Researcher: Two sequences to begin. The target is the DarT domain-containing protein from Hoylesella timonensis: MSDNKIKYAFRIVHIDNIPYILENGIVNAAKSTKKDDSYISIGDESLIEVRRNQNIIHTESCIGDYIPFYFGPRTPMLYTIQHGYNGVKKCDATNLVYLVLKISDIIKSGFQGYFTDGHARNICSHTYEIDKLNQLNELVHYENVYRTYWSIREDNSGEYKRLKSAELLIENNIPTTMIAGYVVYDKAAHDKLVSFGIDNEKIIINNNYYF
The starting design, a 94-residue minibinder, is the first template: QIREYTEEEIDREYQRFLDRFQSVAAKEYKRLRKKGASEEELNKLKRLQSAMQGGGVDFFKELPLEDQRRALNIKDPRELAEFMLKKFEEYEKR

Predicted starting complex, target first:
Amino acid sequence: MSDNKIKYAFRIVHIDNIPYILENGIVNAAKSTKKDDSYISIGDESLIEVRRNQNIIHTESCIGDYIPFYFGPRTPMLYTIQHGYNGVKKCDATNLVYLVLKISDIIKSGFQGYFTDGHARNICSHTYEIDKLNQLNELVHYENVYRTYWSIREDNSGEYKRLKSAELLIENNIPTTMIAGYVVYDKAAHDKLVSFGIDNEKIIINNNYYF
Amino acid sequence: QIREYTEEEIDREYQRFLDRFQSVAAKEYKRLRKKGASEEELNKLKRLQSAMQGGGVDFFKELPLEDQRRALNIKDPRELAEFMLKKFEEYEKR
């Protein structure tokens, strides 16, 4: 049995946002008083607006008040973004960057928020306050969030896609120093991050994190 | 009363419809749980809810255009849940 534990939280951003993030951190859009017109939102604007006004399941808290992260790569959301499906603007893998945070660092920071063991809108998901994050591996299982194939056709239970979409929802703005590393699709993306001033040893090229 | 959505109008409304369906499915799940529905019935609804989550191959977008239009026009949550369950069952048999 491999030593598989959830150690990281992932957020995917457009590569051209990296300079803004290096200067400002990962900013909660609900708390921002200043817009950067050059910031590129991945996903349809209508999707962002719809999600903003919906409650995290089993809470009275709106999803749009939080910065969302996933616990694993190759999520259903990434698939949609890479393929430009369902009214979402396509974004090629070379333009998509994973921001990687360590769960251990998040625990120490005292951030406010929630996490779920599945899709945050699904009635079958459980929602936990972030102070239970020290129990993450008992509540959210590595095999589910790192599952390579989560197609409904391959899942008689209907649980794989829900569980794959487990989320960490952080209310706080997150300083740049909390970003432990970056995952990129290819050398072009790697070289672009280096040109922004990111240390080479913080950048991992791994096309297996993409579709 | 019945709107004839174009494909482009369906695409613009799609994310809102997917999210609305999550609420519809949650309501139906609670109803079925209270009535003592079997695990098989509950699992069918869970599979449908996941299929309507978005991402990957979208079951809804593989439906005939007429079925997509009809789904967008159904206002009653229970009627929508029943319609979508029927279409999903047909889809799974293909």
Where does it sit?

Modeller: On a site with nonpolar patches (the target's L47, V50, P76, M77, I123, I152) among positive charges (R121, R153, K161, R162). The binder's helix 1 runs past the target's N86, L47, V50 and R121, its helix 2 meets N122, C124 and G158, and its loop at 53 to 58 reaches H119, K161 and S165. No assay stands behind any of this: the structures and the effects on binding are all a model's predictions.

Researcher: Take a variant with Q to S at position 22 in helix 1, K to T at position 46 in helix 2 and D to Y at position 58 in the loop. What happens?

Modeller: It is predicted to impair binding strongly, so the template stays. In the template, Q22 packs against the target's R121, K46 touches C124 and forms a salt bridge with E159, and D58 hydrogen-bonds to N86. The variant has no reliable predicted pose, so its new contacts can't be read. Threonine has no charge to pair with E159, which may contribute, but the three edits can't be separated.

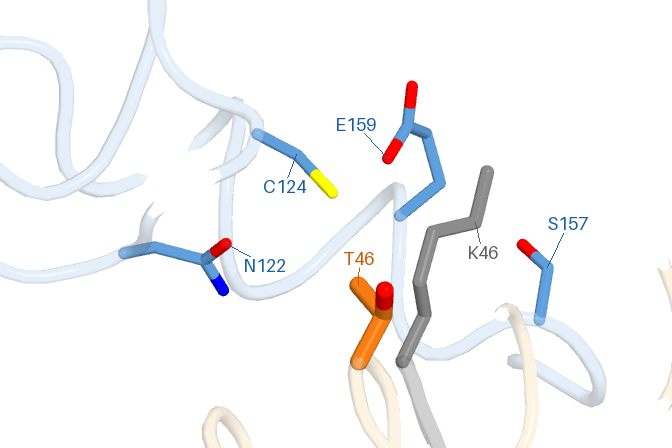
K to T at position 46, near the target's C124 and E159; old side chain gray, new one orange, target residues blue. Throughout, dashed lines are the polar contacts of just the one model drawn; a bond that most other predictions lack is treated as absent in the text.

Researcher: Next, three helix 1 edits, Y to T at 14, D to N at 19 and Q to M at 22, plus G to W at 55 in the loop?

Modeller: This variant is predicted to improve binding and becomes the template. T14 still packs on the target's N86. N19 gives up D19's salt bridge with R121 but makes a backbone hydrogen bond to Q54. M22 reaches H119 and N122 as well as R121, and W55 covers P76, M77 and T80. The whole pose shifts: Q15 gains hydrogen bonds to N86, while K46 loses E159. Methionine's longer nonpolar side chain may help at 22, though no single edit can be credited.

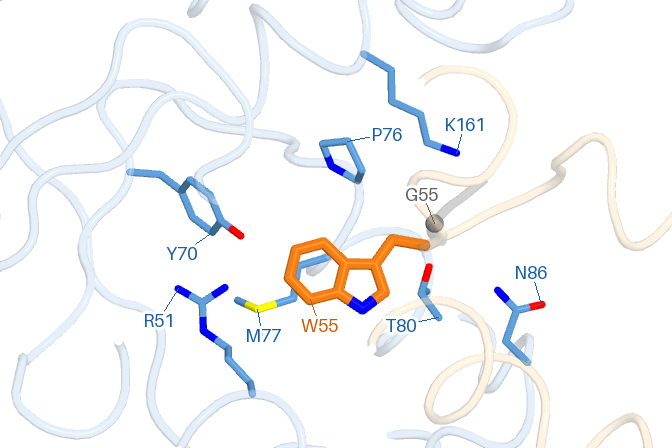
G to W at position 55, beside the target's P76, M77 and T80.

Researcher: And R to E at 12 in helix 1, Q to E at 49 in helix 2 and V to P at 57 in the loop?

Modeller: Binding is predicted to be strongly impaired, and the template is kept. Q49 is the busy residue: its side chain hydrogen-bonds to the backbone of the target's R121 and I123 and packs on N122 and I123. R12 and V57 make only light contact. The model can't place this variant with confidence. Trading a neutral amide for a negative charge at 49 is a likely part of the problem, not a proven one.

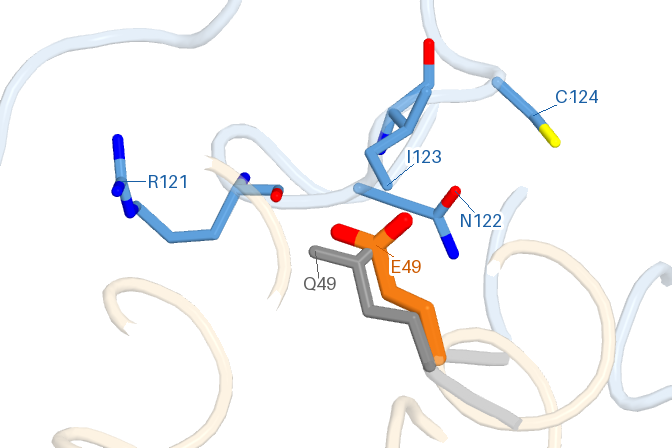
Q to E at position 49, laid onto the template's pose near the target's R121, N122 and I123.

Researcher: What about Q to I at 15 and K to R at 30, both in helix 1, with Q to M at 53 and D to H at 58 in the loop?

Modeller: Again a strong predicted impairment, with no change of template. Q15 packs on the target's L47, N86 and V88 and hydrogen-bonds to N86 through both backbone and side chain. Q53 hydrogen-bonds to N122 and to the backbone of G158. K30 and D58 touch little. No trustworthy pose emerges for the variant. Isoleucine and methionine can't hydrogen-bond through their side chains, which probably hurts at two places at once.

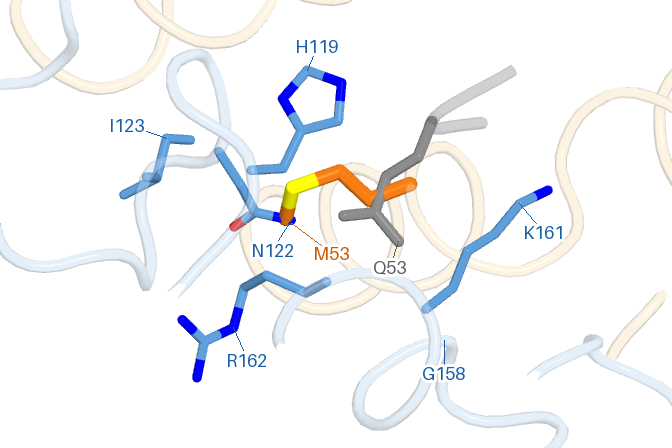
Q to M at position 53, laid onto the template's pose near the target's H119, N122 and G158.

Researcher: Then T to D at 14, L to M at 18 and K to R at 30 in helix 1, and D to E at 58?

Modeller: It is predicted to impair binding strongly, and the template holds. Only T14 makes a firm contact beforehand, packing on the target's N86; the other three graze the surface. The variant's pose is too uncertain to interpret. Contacts this modest don't explain so large a drop.

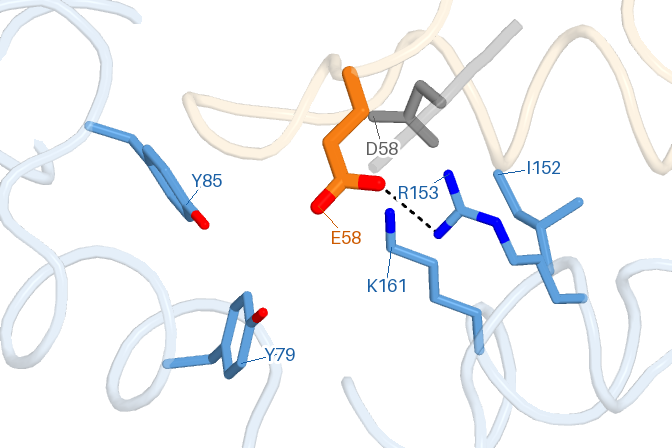
D to E at position 58, near the target's I152, R153 and K161.

Researcher: Try N to D at 19 in helix 1, S to K at 50 in helix 2 and W to N at 55 in the loop.

Modeller: Binding is predicted to suffer strongly, so this one is set aside. Here the pose is readable. D19 keeps the backbone hydrogen bond to the target's Q54. K50 swaps S50's hydrogen bond with N122 for packing on C124 and G158 and a salt bridge with E159. N55 still touches P76 and M77, and its backbone bonds to T80 and K161. On paper that is a fair exchange; the contacts don't account for the loss.

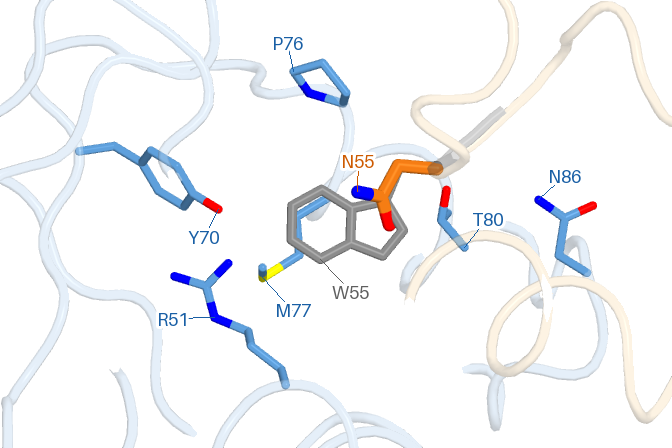
W to N at position 55, near the target's P76, M77 and T80.

Researcher: Keep S to K at 50 and W to N at 55, but add M to D at 22 and Q to R at 53?

Modeller: This too is predicted to impair binding strongly; the template is unchanged. M22 loses its role against the target's H119, R121 and N122, and Q53 its hydrogen bonds to N122 and the backbone of G158. No dependable pose is available. R53 would put a positive charge where Q53 packs on the target's R162, so repulsion is a reasonable suspicion.

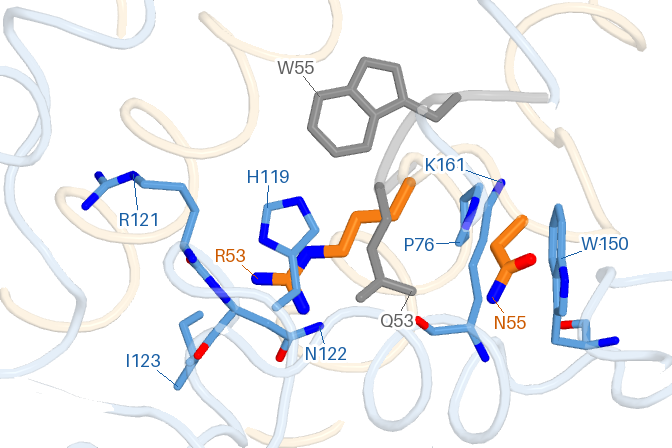
W to N at position 55 and Q to R at position 53, laid onto the template's pose near the target's P76, H119 and K161.

Researcher: Now four edits in helix 1: R to K at 12, Q to G at 15, N to D at 19 and A to E at 26?

Modeller: The variant is predicted to impair binding, less severely than the last, and the template remains. G15 keeps the backbone pairing with the target's N86 but loses the side-chain hydrogen bond and the packing on L47, N86 and V88. D19 moves onto V50 and R51, giving up Q54. E26 gains a salt bridge with R121, and K12 changes little. Glycine has no side chain to fill the space Q15 occupied, a plausible cost that the new salt bridge doesn't offset.

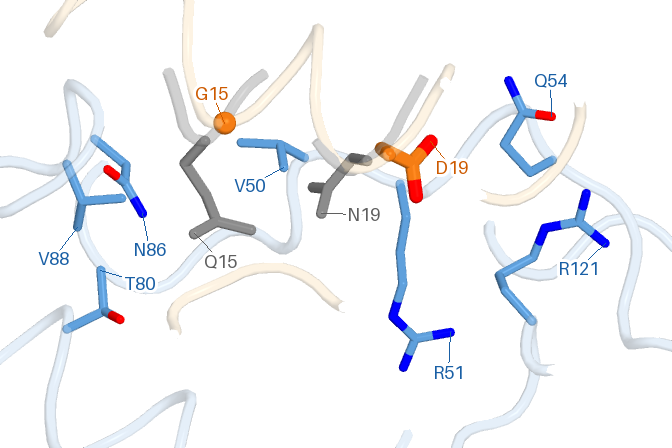
Q to G at position 15 and N to D at position 19, near the target's V50, R51 and N86.

Researcher: D to Q at 11 in helix 1, with G to P at 54 and K to R at 61 in loops?

Modeller: This is predicted to improve binding, and the variant becomes the template. Q11 keeps the backbone pairing with the target's G87. P54 loses G54's backbone hydrogen bond to K161, but Q53 now makes one there. R61 just brushes N86, and N19 gains a hydrogen bond to R121. In return, M22 loses H119 and Q15 loses L47. Proline may help by stiffening the loop, though the edits come together.

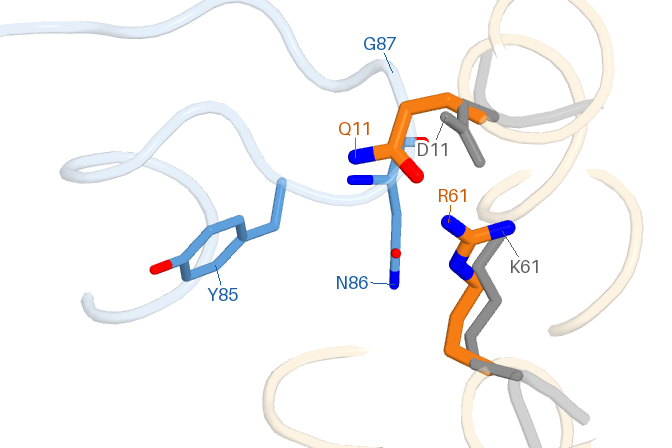
D to Q at position 11 and K to R at position 61, near the target's N86 and G87.

Researcher: S to A at 23 and K to E at 34 in helix 1, W to G at 55 in the loop, and R to E at 78 in helix 4?

Modeller: Binding is predicted to improve again, and this variant is the new template. A23 settles on the target's Q54. Positions 34 and 78 have no steady target contact before or after. W55 gives up broad packing on G43, L47, P76, M77, T80 and V88, yet G55 keeps the backbone hydrogen bond to K161. The contacts don't explain a gain after that much lost packing; they suggest only that the bulk isn't essential.

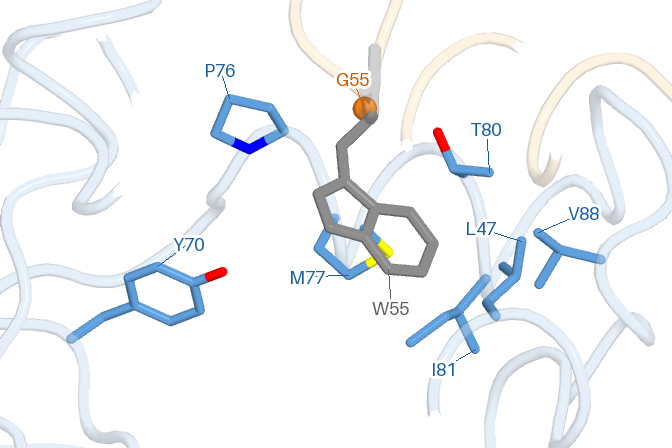
W to G at position 55, near the target's L47, P76, M77 and V88.

Researcher: Q to A at 15 and Y to R at 29 in helix 1, with Q to M at 53?

Modeller: It is predicted to impair binding strongly, leaving the template in place. Q15 packs on the target's L47, N86 and V88, and Y29 on I123. Q53 has hydrogen bonds to N122, S165 and K161. The variant yields no settled pose. Methionine's side chain can't replace those hydrogen bonds, a likely contributor alongside the other two edits.

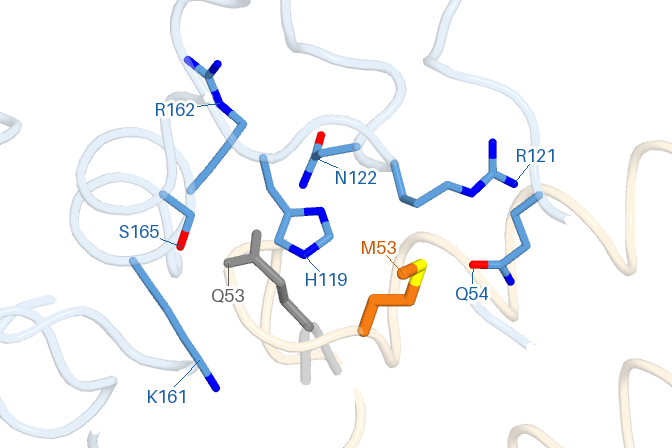
Q to M at position 53, near the target's H119, N122, K161 and S165.

Researcher: A to Q at 26 in helix 1, Q to E at 49 in helix 2, and D to K at 58 and F to Y at 59 in the loop?

Modeller: A strong impairment is predicted, and the template stands. Q49 still hydrogen-bonds to the backbone of the target's R121 and I123, and D58 hydrogen-bonds to N86; A26 and F59 contribute little. The pose is once more unreliable. The negative charge at 49 is a suspect here as before, but K58 also reverses a charge.

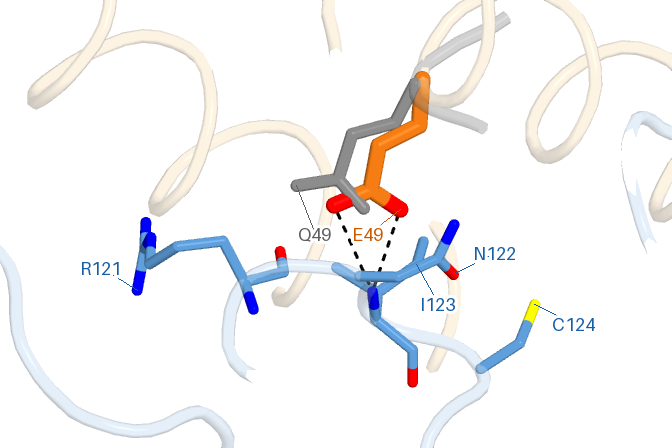
Q to E at position 49, near the target's R121, N122, I123 and C124.

Researcher: Q to F at 11 in helix 1, with P to Q at 54 and V to Q at 57 in the loop?

Modeller: This variant is predicted to impair binding strongly and isn't adopted. F11 keeps the backbone pairing with the target's G87 and packs on it. Q54 finds M77. Q57, however, loses V57's packing on I152 and R153 and its backbone hydrogen bond to K161. Elsewhere N19 loses R121. A polar side chain probably suits the spot beside I152 less well than valine.

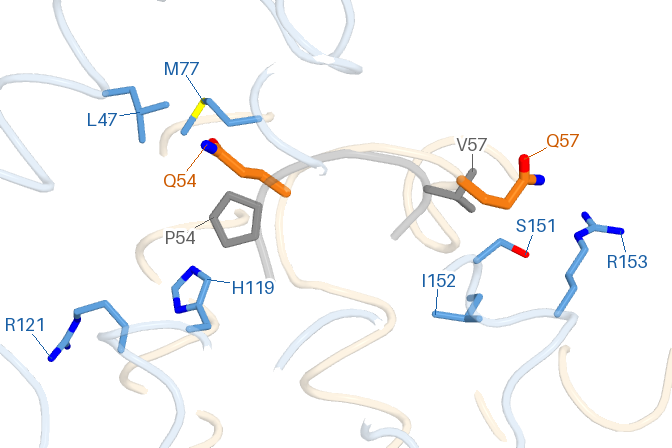
P to Q at position 54 and V to Q at position 57, near the target's M77, I152 and R153.

Researcher: Q to A at 11, Y to N at 29 and Q to M at 53?

Modeller: It is predicted to impair binding, plainly but not drastically, and the template is retained. A11 loses the backbone pairing with the target's G87, while N29 still packs on I123. M53 touches more of the surface, adding G158 and R162, but loses its side-chain hydrogen bonds to N122, S165 and the backbone of K161. G56 also drops its bonds to P76 and T80. Extra packing seems not to repay the lost polar contacts.

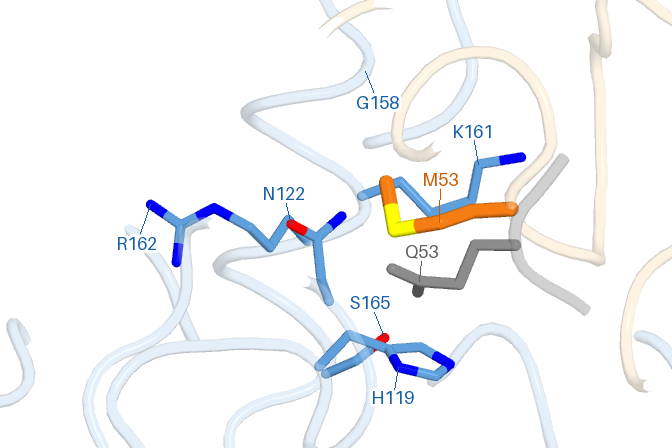
Q to M at position 53, near the target's H119, G158, K161 and R162.

Researcher: R to L at 12, R to I at 16 and M to Y at 22 in helix 1, with F to E at 59 in the loop?

Modeller: Binding is predicted to be strongly impaired, so the template carries through. Y22 keeps M22's packing on the target's H119, R121 and N122 and adds hydrogen bonds to N122. E59 gains a salt bridge with K161. Against that, I16 loses V50, L12 barely touches G87, and Q49 loses its bond to the backbone of R121. The contacts don't explain the size of the drop.

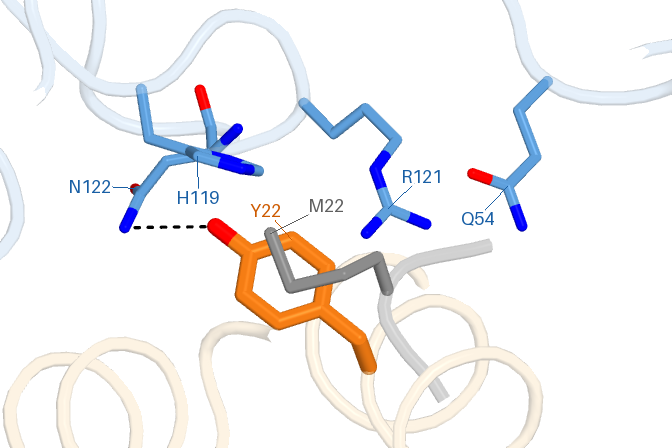
M to Y at position 22, near the target's H119, R121 and N122.

Researcher: So which design is the overall best?

Modeller: The template with A23, E34, G55 and E78, which also carries Q11, T14, N19, M22, P54 and R61. It is predicted to bind far better than the starting design: QIREYTEEEIQRETQRFLNRFMAVAAKEYKRLREKGASEEELNKLKRLQSAMQPGGVDFFRELPLEDQRRALNIKDPEELAEFMLKKFEEYEKR

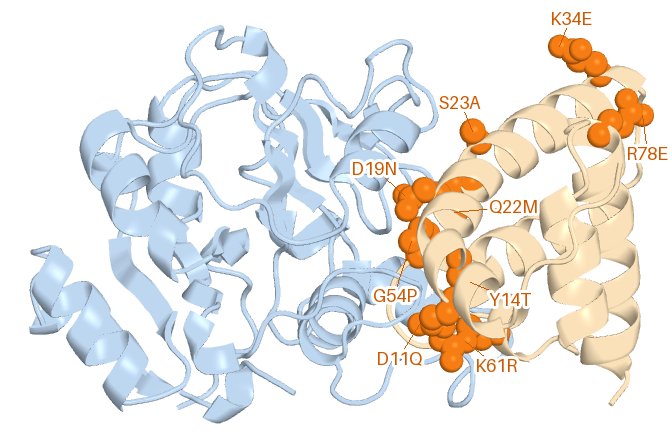
The whole final complex, target pale blue and binder pale orange, with side chains that differ from the start as orange spheres.

Researcher: What does this target want from a binder?

Modeller: The predictions favor a polar, neutral side chain at 15 and 53. Q15 packs on the target's L47, N86 and V88, and Q53 hydrogen-bonds to N122, S165 and K161; every replacement tried at either sits in a losing variant. Q49 belongs with them, since both variants with glutamate there fail.

At 22, methionine against H119, R121 and N122 is favored over serine, aspartate or tyrosine. At 57, valine beside I152 and R153 is favored over proline or glutamine. Small S50 looks safer than lysine, and D58, bonded to N86, has no successful replacement.

Position 55 is less clear: tryptophan arrives in one improving variant and leaves in another, so glycine suffices, while asparagine appears only in losing ones.

Avoid trading the glutamines' hydrogen bonds for nonpolar bulk, adding positive charge at 53 near K161 and R162, and counting contacts as proof, since some variants gain salt bridges and still lose. Every variant combines several edits, so these are leanings about positions, not isolated effects.